Designing a minibinder against a VRR-NUC domain-containing protein

The target is a VRR-NUC domain-containing protein from a marine sediment metagenome, and the binder is a 94-residue minibinder. All structures and binding outcomes here are computed, not measured.

Target sequence: MPKQGPEYRFRTRLCRRFDWAGYVAVKCAGSRPFDLIVMKGGYVAAVELKALGEDISPEQRSMQVRLAEQAGIDLILLRQYPRGRVLAVSLLEGDLSERGLQMLIEVLEGFLVDE

Starting design: MEYEYEIESKDDDKSIRFKIKIGGKNLHVAVKADPKGKEDEANVILYIPAGSKVTEEEYQKVVLEVLEKESPKLAKKARENFEEGRYTLIKGNN

In silico complex, binder last:
């Protein structure tokens, strides 16, 4: 039985939102190279999930950035804070792609309301 | 501060999406109320692009100013969310 931690609950709710918004969300085994790969209509993004107080090690971040750059996909960190606050940050330099921003709005605009 | 804004979509007092242009950068906003739930709150999403000098506090003020003009009921809900720190922030990477 999986451990019922804050990150597990966040991932579960988030995957439900991805599914609702029409995205295929793949949970990577052992969370490697990323926690999730999400896809829809030719768009692909890597998603890393963190609960409050958890960080990506510099080594893991460097590896993830290299992989996302090689694949030409967005790399997004999603962090849940208390009281329903969510932070989404591009881990690649610059802005998210237009498709990536659209995805985050679609997925997250219903996140708090559905729960 | 000086800004311009453009409404991208609007559905009565249920939802609104707009962008705010500040310093040559587009900051995107989405606000959605839950008309069915017992939730009295909006879901507020703020996007700050890479290179923007706008603080979250400044951005919230501008967002509320636009909402007061375009959808006062959503402005009221968003204000409550900002006071409670309950919103989604999406950021580009500098």
């Amino acid at each position: 039985m999986p451990k019922q931690g804050p990150e597990y609950r966040f991932r579960t709710r988030l995957c439900r939102r991805f599914d609702w918004a029409g995205y295929v969300a793949v949970k990577c085994a052992g969370s490697r190279p990323f926690d999730l790969i999400v896809m829809k209509g030719g768009y692909v993004a890597a998603v890393e999930l963190k609960a409050l107080g958890e960080d990506i090690s510099p080594e893991q971040r460097s590896m993830q950035v290299r992989l996302a750059e090689q694949a030409g996909i967005d790399l997004i960190l999603l962090r849940q804070y208390p009281r329903g606050r969510v932070l989404a940050v591009s881990l690649l330099e610059g802005d998210l792609s237009e498709r990536g921003l659209q995805m985050l709005i679609e997925v997250l605009e219903g996140f708090l309301v559905d729960e | 501060m000086e800004y311009e804004y453009e409404i991208e979509s609007k559905d009565d007092d249920k939802s609104i999406r707009f962008k705010i242009k500040i310093g040559g950068k587009n900051l995107h906003v989405a606000v959605k109320a839950d008309p069915k739930g017992k939730e009295d709150e909006a879901n507020v999403i703020l996007y700050i692009p890479a290179g923007s000098k706008v603080t979250e506090e400044e951005y919230q003020k501008v967002v509320l100013e636009v909402l007061e003009k375009e959808s006062p009921k959503l402005a009221k809900k968003a204000r409550e969310n900002f006071e409670e720190g309950r919103y989604t922030l999406i950021k580009g990477n500098n």

In the starting design, binder residues Tyr87 to Lys91 pair through their backbone with the target's strand from Val86 to Ser90. Binder His28, Ile45, Tyr47, Thr88 and Ile90 lie against a target helix bearing Leu101, Leu104, Ile105 and Leu108. Binder Arg17, Lys32 and Asn43 gather around target Glu109, while binder Ala50 and Asn93 meet the target loop near Gly94. Each variant edits the binder and is compared with the working design, the best so far, which is initially this one.

1. Q: Is p.Arg86Asn with p.Tyr87Ala deleterious to binding? A: No, the pair is predicted to be neutral, and the working design stands. In this binder loop, position 86 gives up a hydrogen bond to the backbone of target Arg83 but also sheds a nearby like charge. Ala87 bonds through its backbone to target Arg85, where Tyr87 paired with target Val86. The gains and losses may cancel.

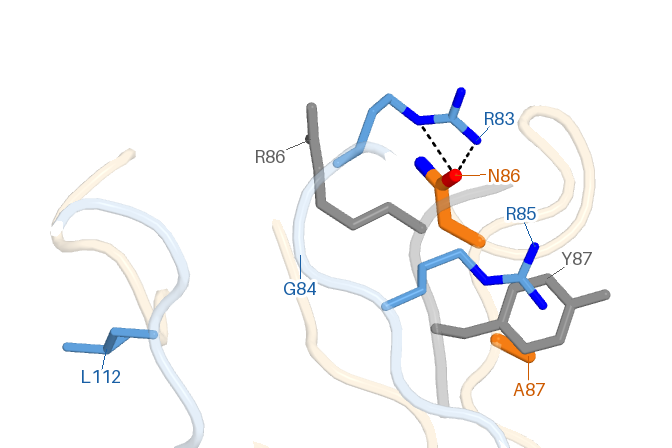
Edits p.Arg86Asn and p.Tyr87Ala near target Arg83, Gly84 and Arg85, with old side chains gray, new ones orange and target residues blue. Here and below, any dashes link polar atoms that lie close in one sampled model; the description keeps to bonds found in a majority of the models.

2. Q: Is p.Asn43Leu with p.Glu84Lys likely to be harmful? A: Yes, binding is predicted to weaken. Binder Asn43, on the fourth strand, hydrogen-bonds to the backbone of target Leu108 and Glu109. Leucine rests against target Glu109 and Leu112 but has no polar group to make those bonds. Helical binder position 84 only grazes target Arg83 either way, so the lost bonds are the likelier cause, though neither edit is isolated.

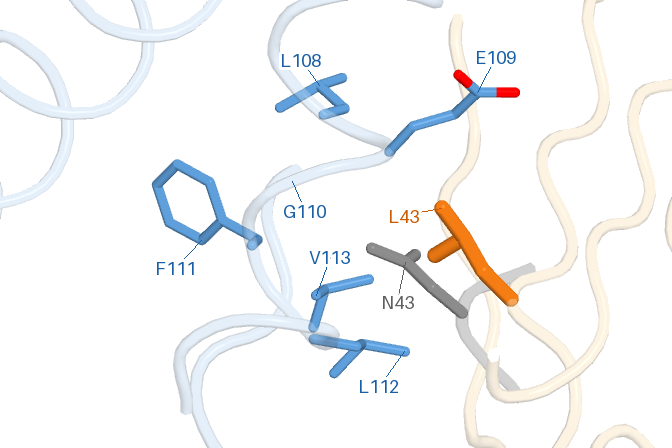
Edit p.Asn43Leu beside target Leu108, Glu109 and Leu112.

3. Q: Does p.Thr88Val hurt or help binding? A: Neither, by prediction, and it is not kept. On the binder's fifth strand, valine fits against target Val86 and Leu108 just as threonine does. The two have similar branched shapes, which suggests that the hydroxyl is dispensable.

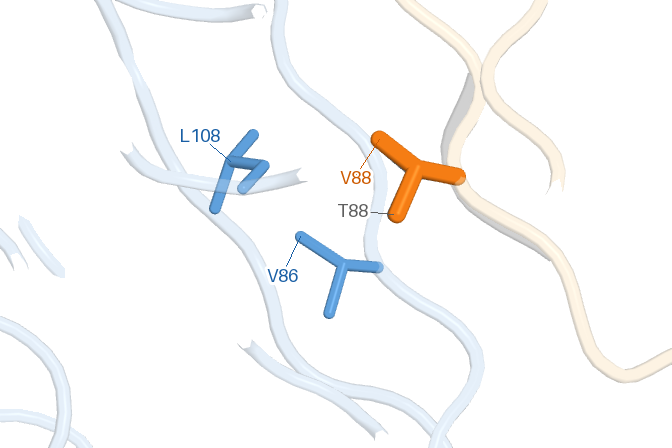
Edit p.Thr88Val with target Val86 and Leu108.

4. Q: Is p.Asp12Gly with p.Lys14Arg deleterious to binding? A: No, the pair is predicted to be advantageous, and both edits enter the working design. Neither binder position 12, in a loop, nor 14, on the second strand, touches the target steadily before or after. Contacts do not explain the gain, and the credit cannot be divided.

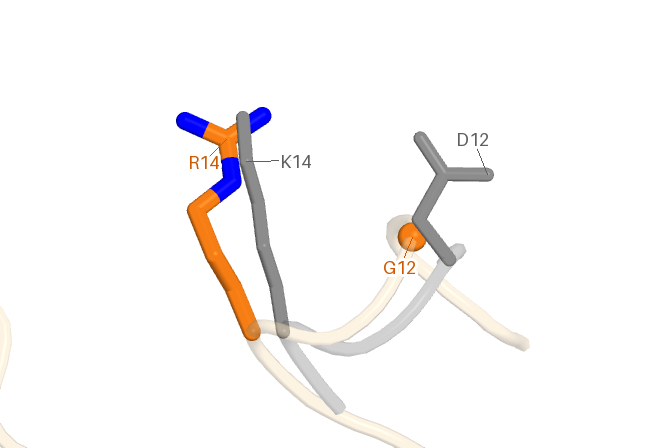
Edits p.Asp12Gly and p.Lys14Arg, with no target residue close enough to draw.

5. Q: Is p.Gly23Asp likely to be harmful? A: No, it is predicted to be neutral, and it is left out. This binder loop position makes no lasting contact with the target as either residue, and it appears to tolerate the added charge.

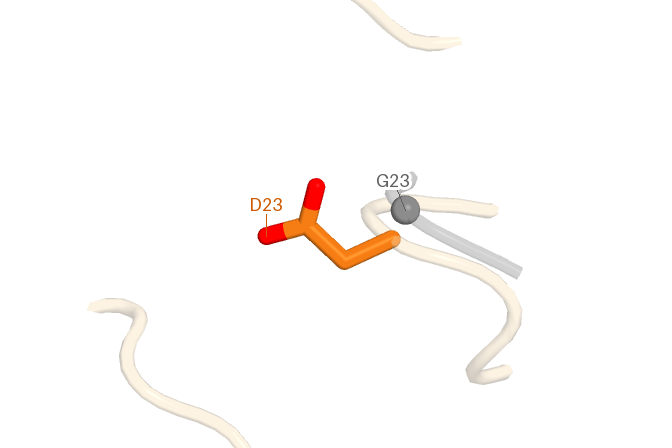
Edit p.Gly23Asp, with no target residue in drawing range.

6. Q: Does p.Arg17Ser with p.Tyr87Ala hurt or help? A: The pair hurts predicted binding. Binder Arg17 reaches from the second strand to form a salt bridge with target Glu109, which short, uncharged serine cannot do. Ala87 again bonds to target Arg85 through its backbone. Since that edit was part of a neutral pair in variant 1, suspicion falls on the lost bridge. Binder Arg86 also slips off target Gly84.

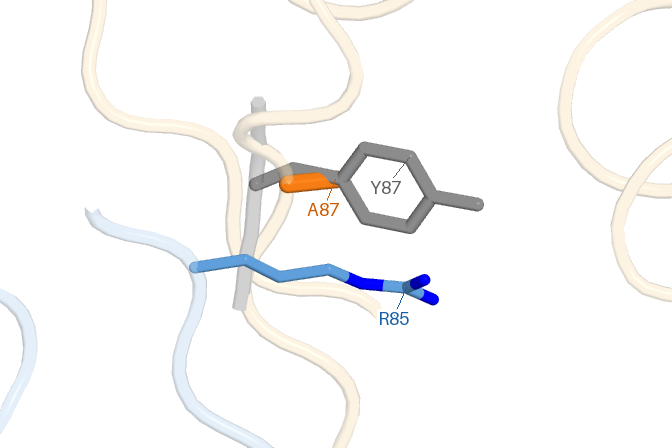
Edit p.Tyr87Ala next to target Arg85.

7. Q: Is p.Lys32Glu with p.Gly85Ala deleterious to binding? A: Yes, the prediction is strongly deleterious. Binder Lys32, on the third strand, lies against target Glu109, so glutamate there puts two negative charges together. Binder Ile45 also loses touch with target Ile105. Binder loop position 85 only brushes target Arg85 in either form. Repulsion is the plausible cause, although the loop edit may contribute.

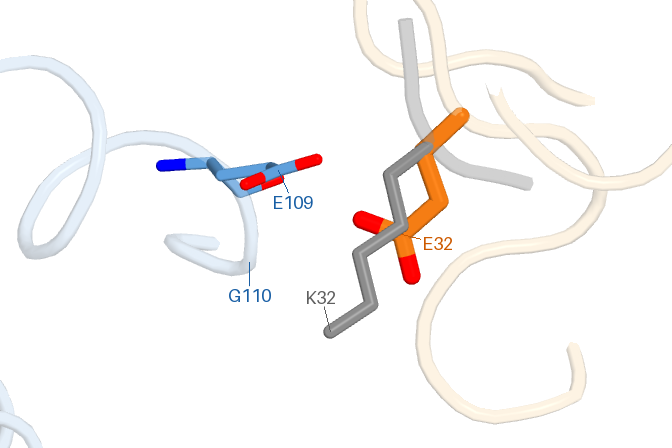
Edit p.Lys32Glu near target Glu109 and Gly110.

8. Q: Is p.Asn43Phe likely to be harmful? A: Yes, predicted binding falls sharply. The ring spreads over target Leu108, Glu109, Gly110 and Leu112, but the asparagine's hydrogen bonds vanish, and binder Thr88 comes away from target Val86 and Leu108. Backbone carbonyls at a helix end benefit from a hydrogen-bond donor, and extra nonpolar surface seems a poor substitute.

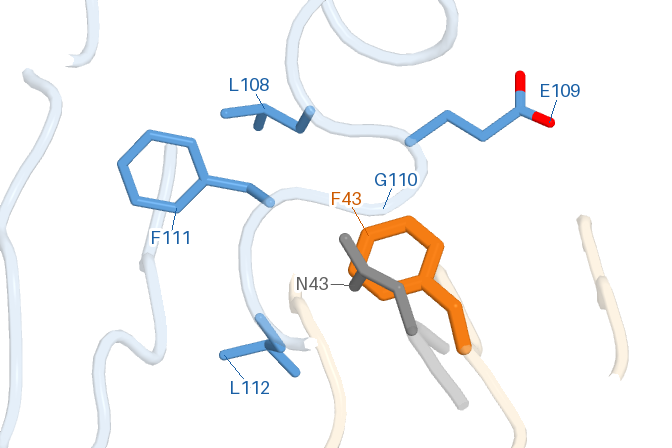
Edit p.Asn43Phe against target Leu108 to Leu112.

9. Q: Does p.Gly92Ser with p.Asn93Met hurt or help? A: Neither, in the prediction, so the working design is unchanged. In the binder's terminal loop, Ser92 adds a hydrogen bond to the backbone of target Leu96. Met93 trades the asparagine's side-chain bonds to target Ser90 and Leu91 for packing against target Val89 and Leu91. Binder Tyr47 loses its bond to target Asp95. The rearrangement appears to break even.

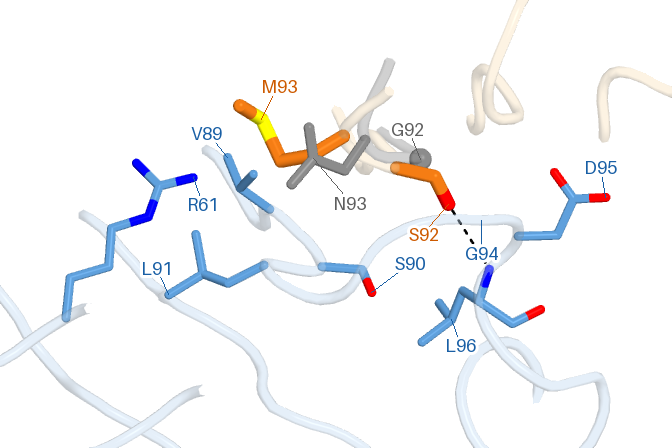
Edits p.Gly92Ser and p.Asn93Met near target Val89, Ser90, Leu91 and Leu96.

10. Q: Is p.Glu56Ser deleterious to binding? A: Yes, it is predicted to be deleterious. Binder Glu56, on the first helix, forms a salt bridge with target Arg85 in the starting design but only skims it in the working design. Serine has no steady contact. The result suggests that even a loosely placed negative charge is useful near this arginine.

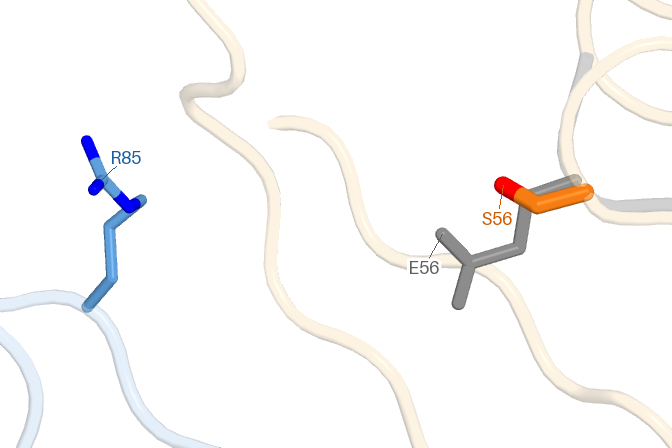
Edit p.Glu56Ser with target Arg85.

11. Q: Is p.Ile90Thr likely to be harmful? A: Yes, the predicted harm is large. Binder Ile90, on the fifth strand, nestles among target Ala88, Leu101 and Leu104. With threonine, the complex cannot be modelled reliably, so its new contacts are unknown. A smaller, polar side chain probably fills this hydrophobic site poorly.

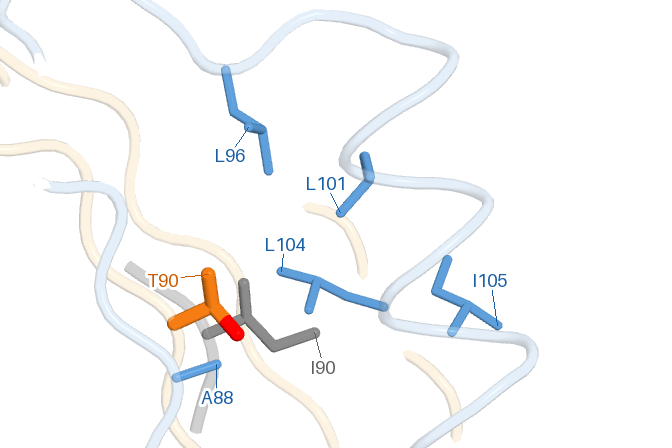
Edit p.Ile90Thr among target Ala88, Leu101 and Leu104.

12. Q: Does p.Lys32Asn with p.Asn43Phe hurt or help? A: The pair greatly hurts predicted binding. Binder Asn32 lacks the lysine's charge and hardly reaches target Glu109, while Phe43 again replaces hydrogen bonds with packing. The phenylalanine alone causes a large loss in variant 8, so the cost of Asn32 cannot be read from this result.

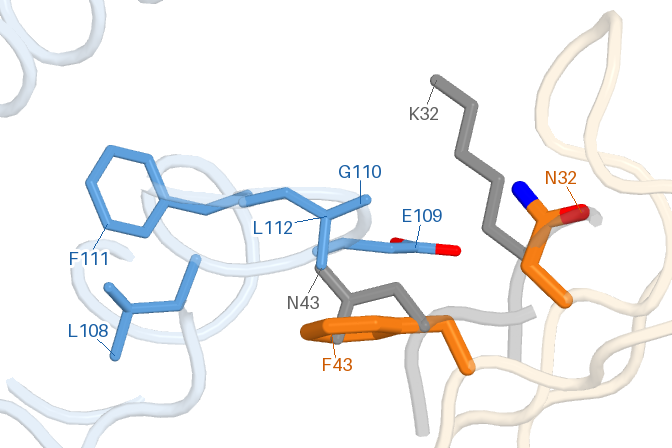
Edits p.Lys32Asn and p.Asn43Phe around target Leu108, Glu109 and Gly110.

13. Q: Is p.Arg17Asn with p.Asn43Met deleterious to binding? A: Yes, severely so in the prediction. Binder Asn17 loses the salt bridge to target Glu109, and Met43 leans on that residue without bonding to the target's backbone. Both losses echo earlier variants and may compound, but their shares are unknown.

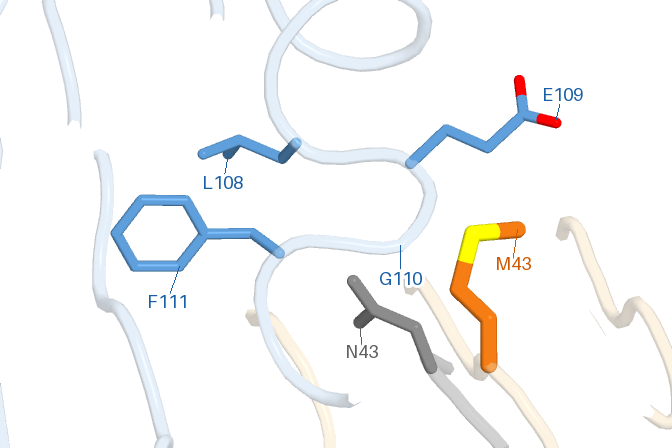
Edit p.Asn43Met beside target Leu108 and Glu109.

14. Q: Is p.Glu56Lys with p.Thr88Val likely to be harmful? A: Yes, predicted binding is far weaker. Binder Lys56 brings a positive charge close to target Arg85, while Val88 retains its packing with target Val86 and Leu108. Valine alone is neutral in variant 3, which points to the lysine. Reversing this charge seems to cost more than removing it.

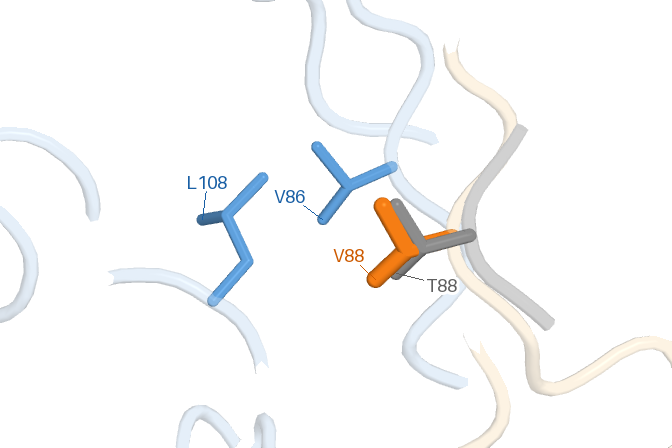
Edit p.Thr88Val against target Val86 and Leu108.

15. Q: Does p.Ala30Lys hurt or help? A: It hurts predicted binding. Binder Ala30, on the third strand, lightly touches target Ile105. Lysine forms a salt bridge with target Glu109, but binder Arg17 and Asn43 lose their bonds to that residue, and binder His28 leaves target Leu101. The newcomer apparently displaces a better arrangement.

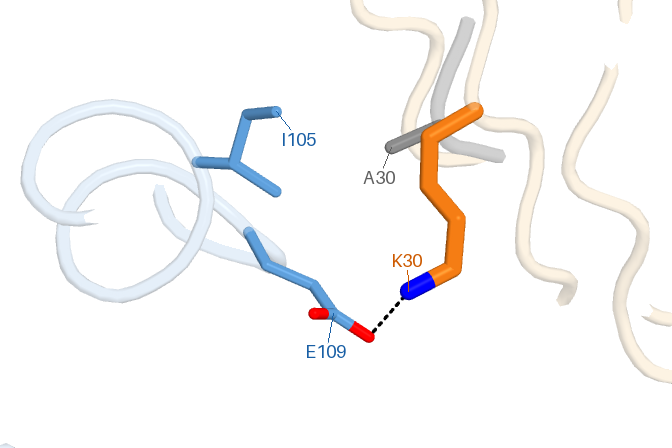
Edit p.Ala30Lys near target Ile105 and Glu109.

16. Q: Is p.Lys91Ile with p.Asn93Arg deleterious to binding? A: Yes, the pair is predicted to weaken it. Binder Ile91 preserves the strand pairing with target Ala88 and Ser90 and the packing with target Leu87. Binder Arg93 loses the hydrogen bond to target Ser90 and approaches the like charge of target Arg61. Since methionine at 93 is tolerated alongside Ser92, repulsion is a reasonable suspect, though it is not isolated.

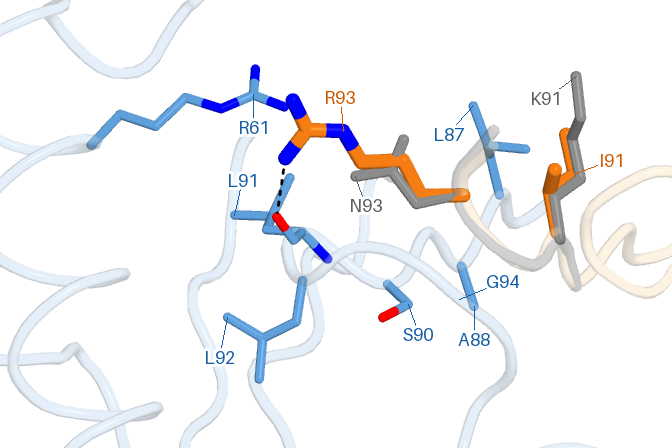
Edits p.Lys91Ile and p.Asn93Arg near target Arg61, Leu87 and Ser90.

17. Q: Is p.Lys32Tyr likely to be harmful? A: Yes, predicted binding declines. Binder Tyr32 keeps the packing against target Glu109 and adds a hydrogen bond to it, but carries no charge. Together with the glutamate and asparagine variants, this suggests that a positive charge suits the position.

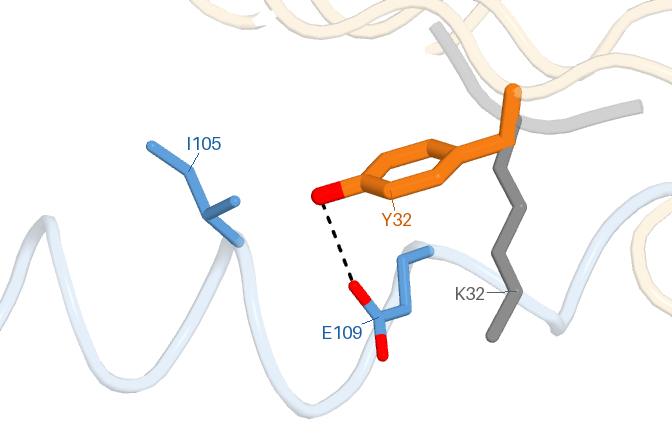
Edit p.Lys32Tyr with target Ile105 and Glu109.

18. Q: Does p.Leu27Tyr hurt or help? A: It helps predicted binding and joins the working design. Neither leucine nor tyrosine at this position on the binder's third strand makes steady contact with the target. An effect on the binder's own fold is possible, but the contacts offer no explanation.

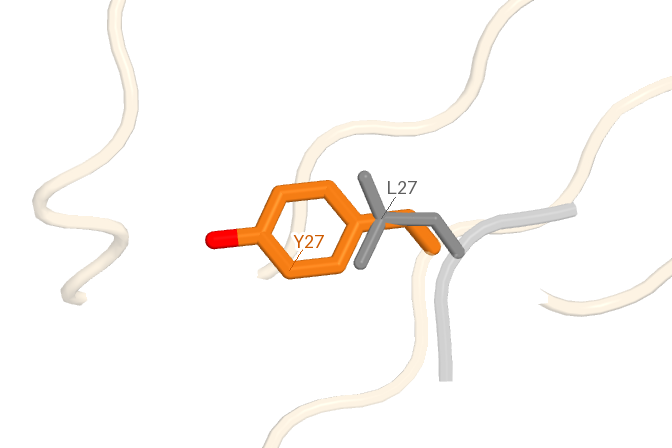
Edit p.Leu27Tyr, with no target residue near enough to show.

The best design overall carries p.Asp12Gly, p.Lys14Arg and p.Leu27Tyr. It is predicted to bind far better than the starting design, and its interface is modelled with confidence, although none of the three edited residues steadily touches the target.

Final design: MEYEYEIESKDGDRSIRFKIKIGGKNYHVAVKADPKGKEDEANVILYIPAGSKVTEEEYQKVVLEVLEKESPKLAKKARENFEEGRYTLIKGNN

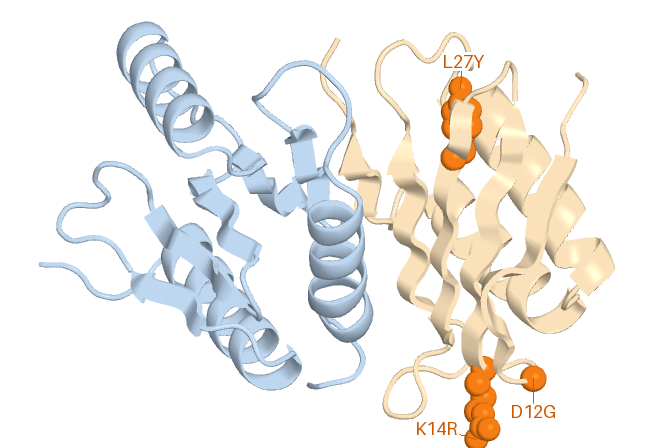
The final complex, with the target pale blue, the binder pale orange and side chains that differ from the start as orange spheres.

For this target, the predictions favor a binder strand paired with target Val86 to Ser90, with a hydrophobic side chain such as isoleucine at binder position 90 to meet target Ala88, Leu101 and Leu104. Either threonine or valine serves at binder position 88. Around target Glu109, they favor the binder's positive Arg17 and Lys32, Asn43 to bond with the target's backbone, and small Ala30 to leave them room. They also favor an acidic residue at binder position 56, facing target Arg85. Binder His28, Ile45 and Tyr47 line the target helix, but no variant tests them.

The predictions disfavor nonpolar side chains at binder position 43, a smaller polar one at 90 and an extra lysine crowding target Glu109. They also argue against like charges beside target Glu109, Arg85 and probably Arg61. The predicted gains come from keeping this interface and editing positions outside it.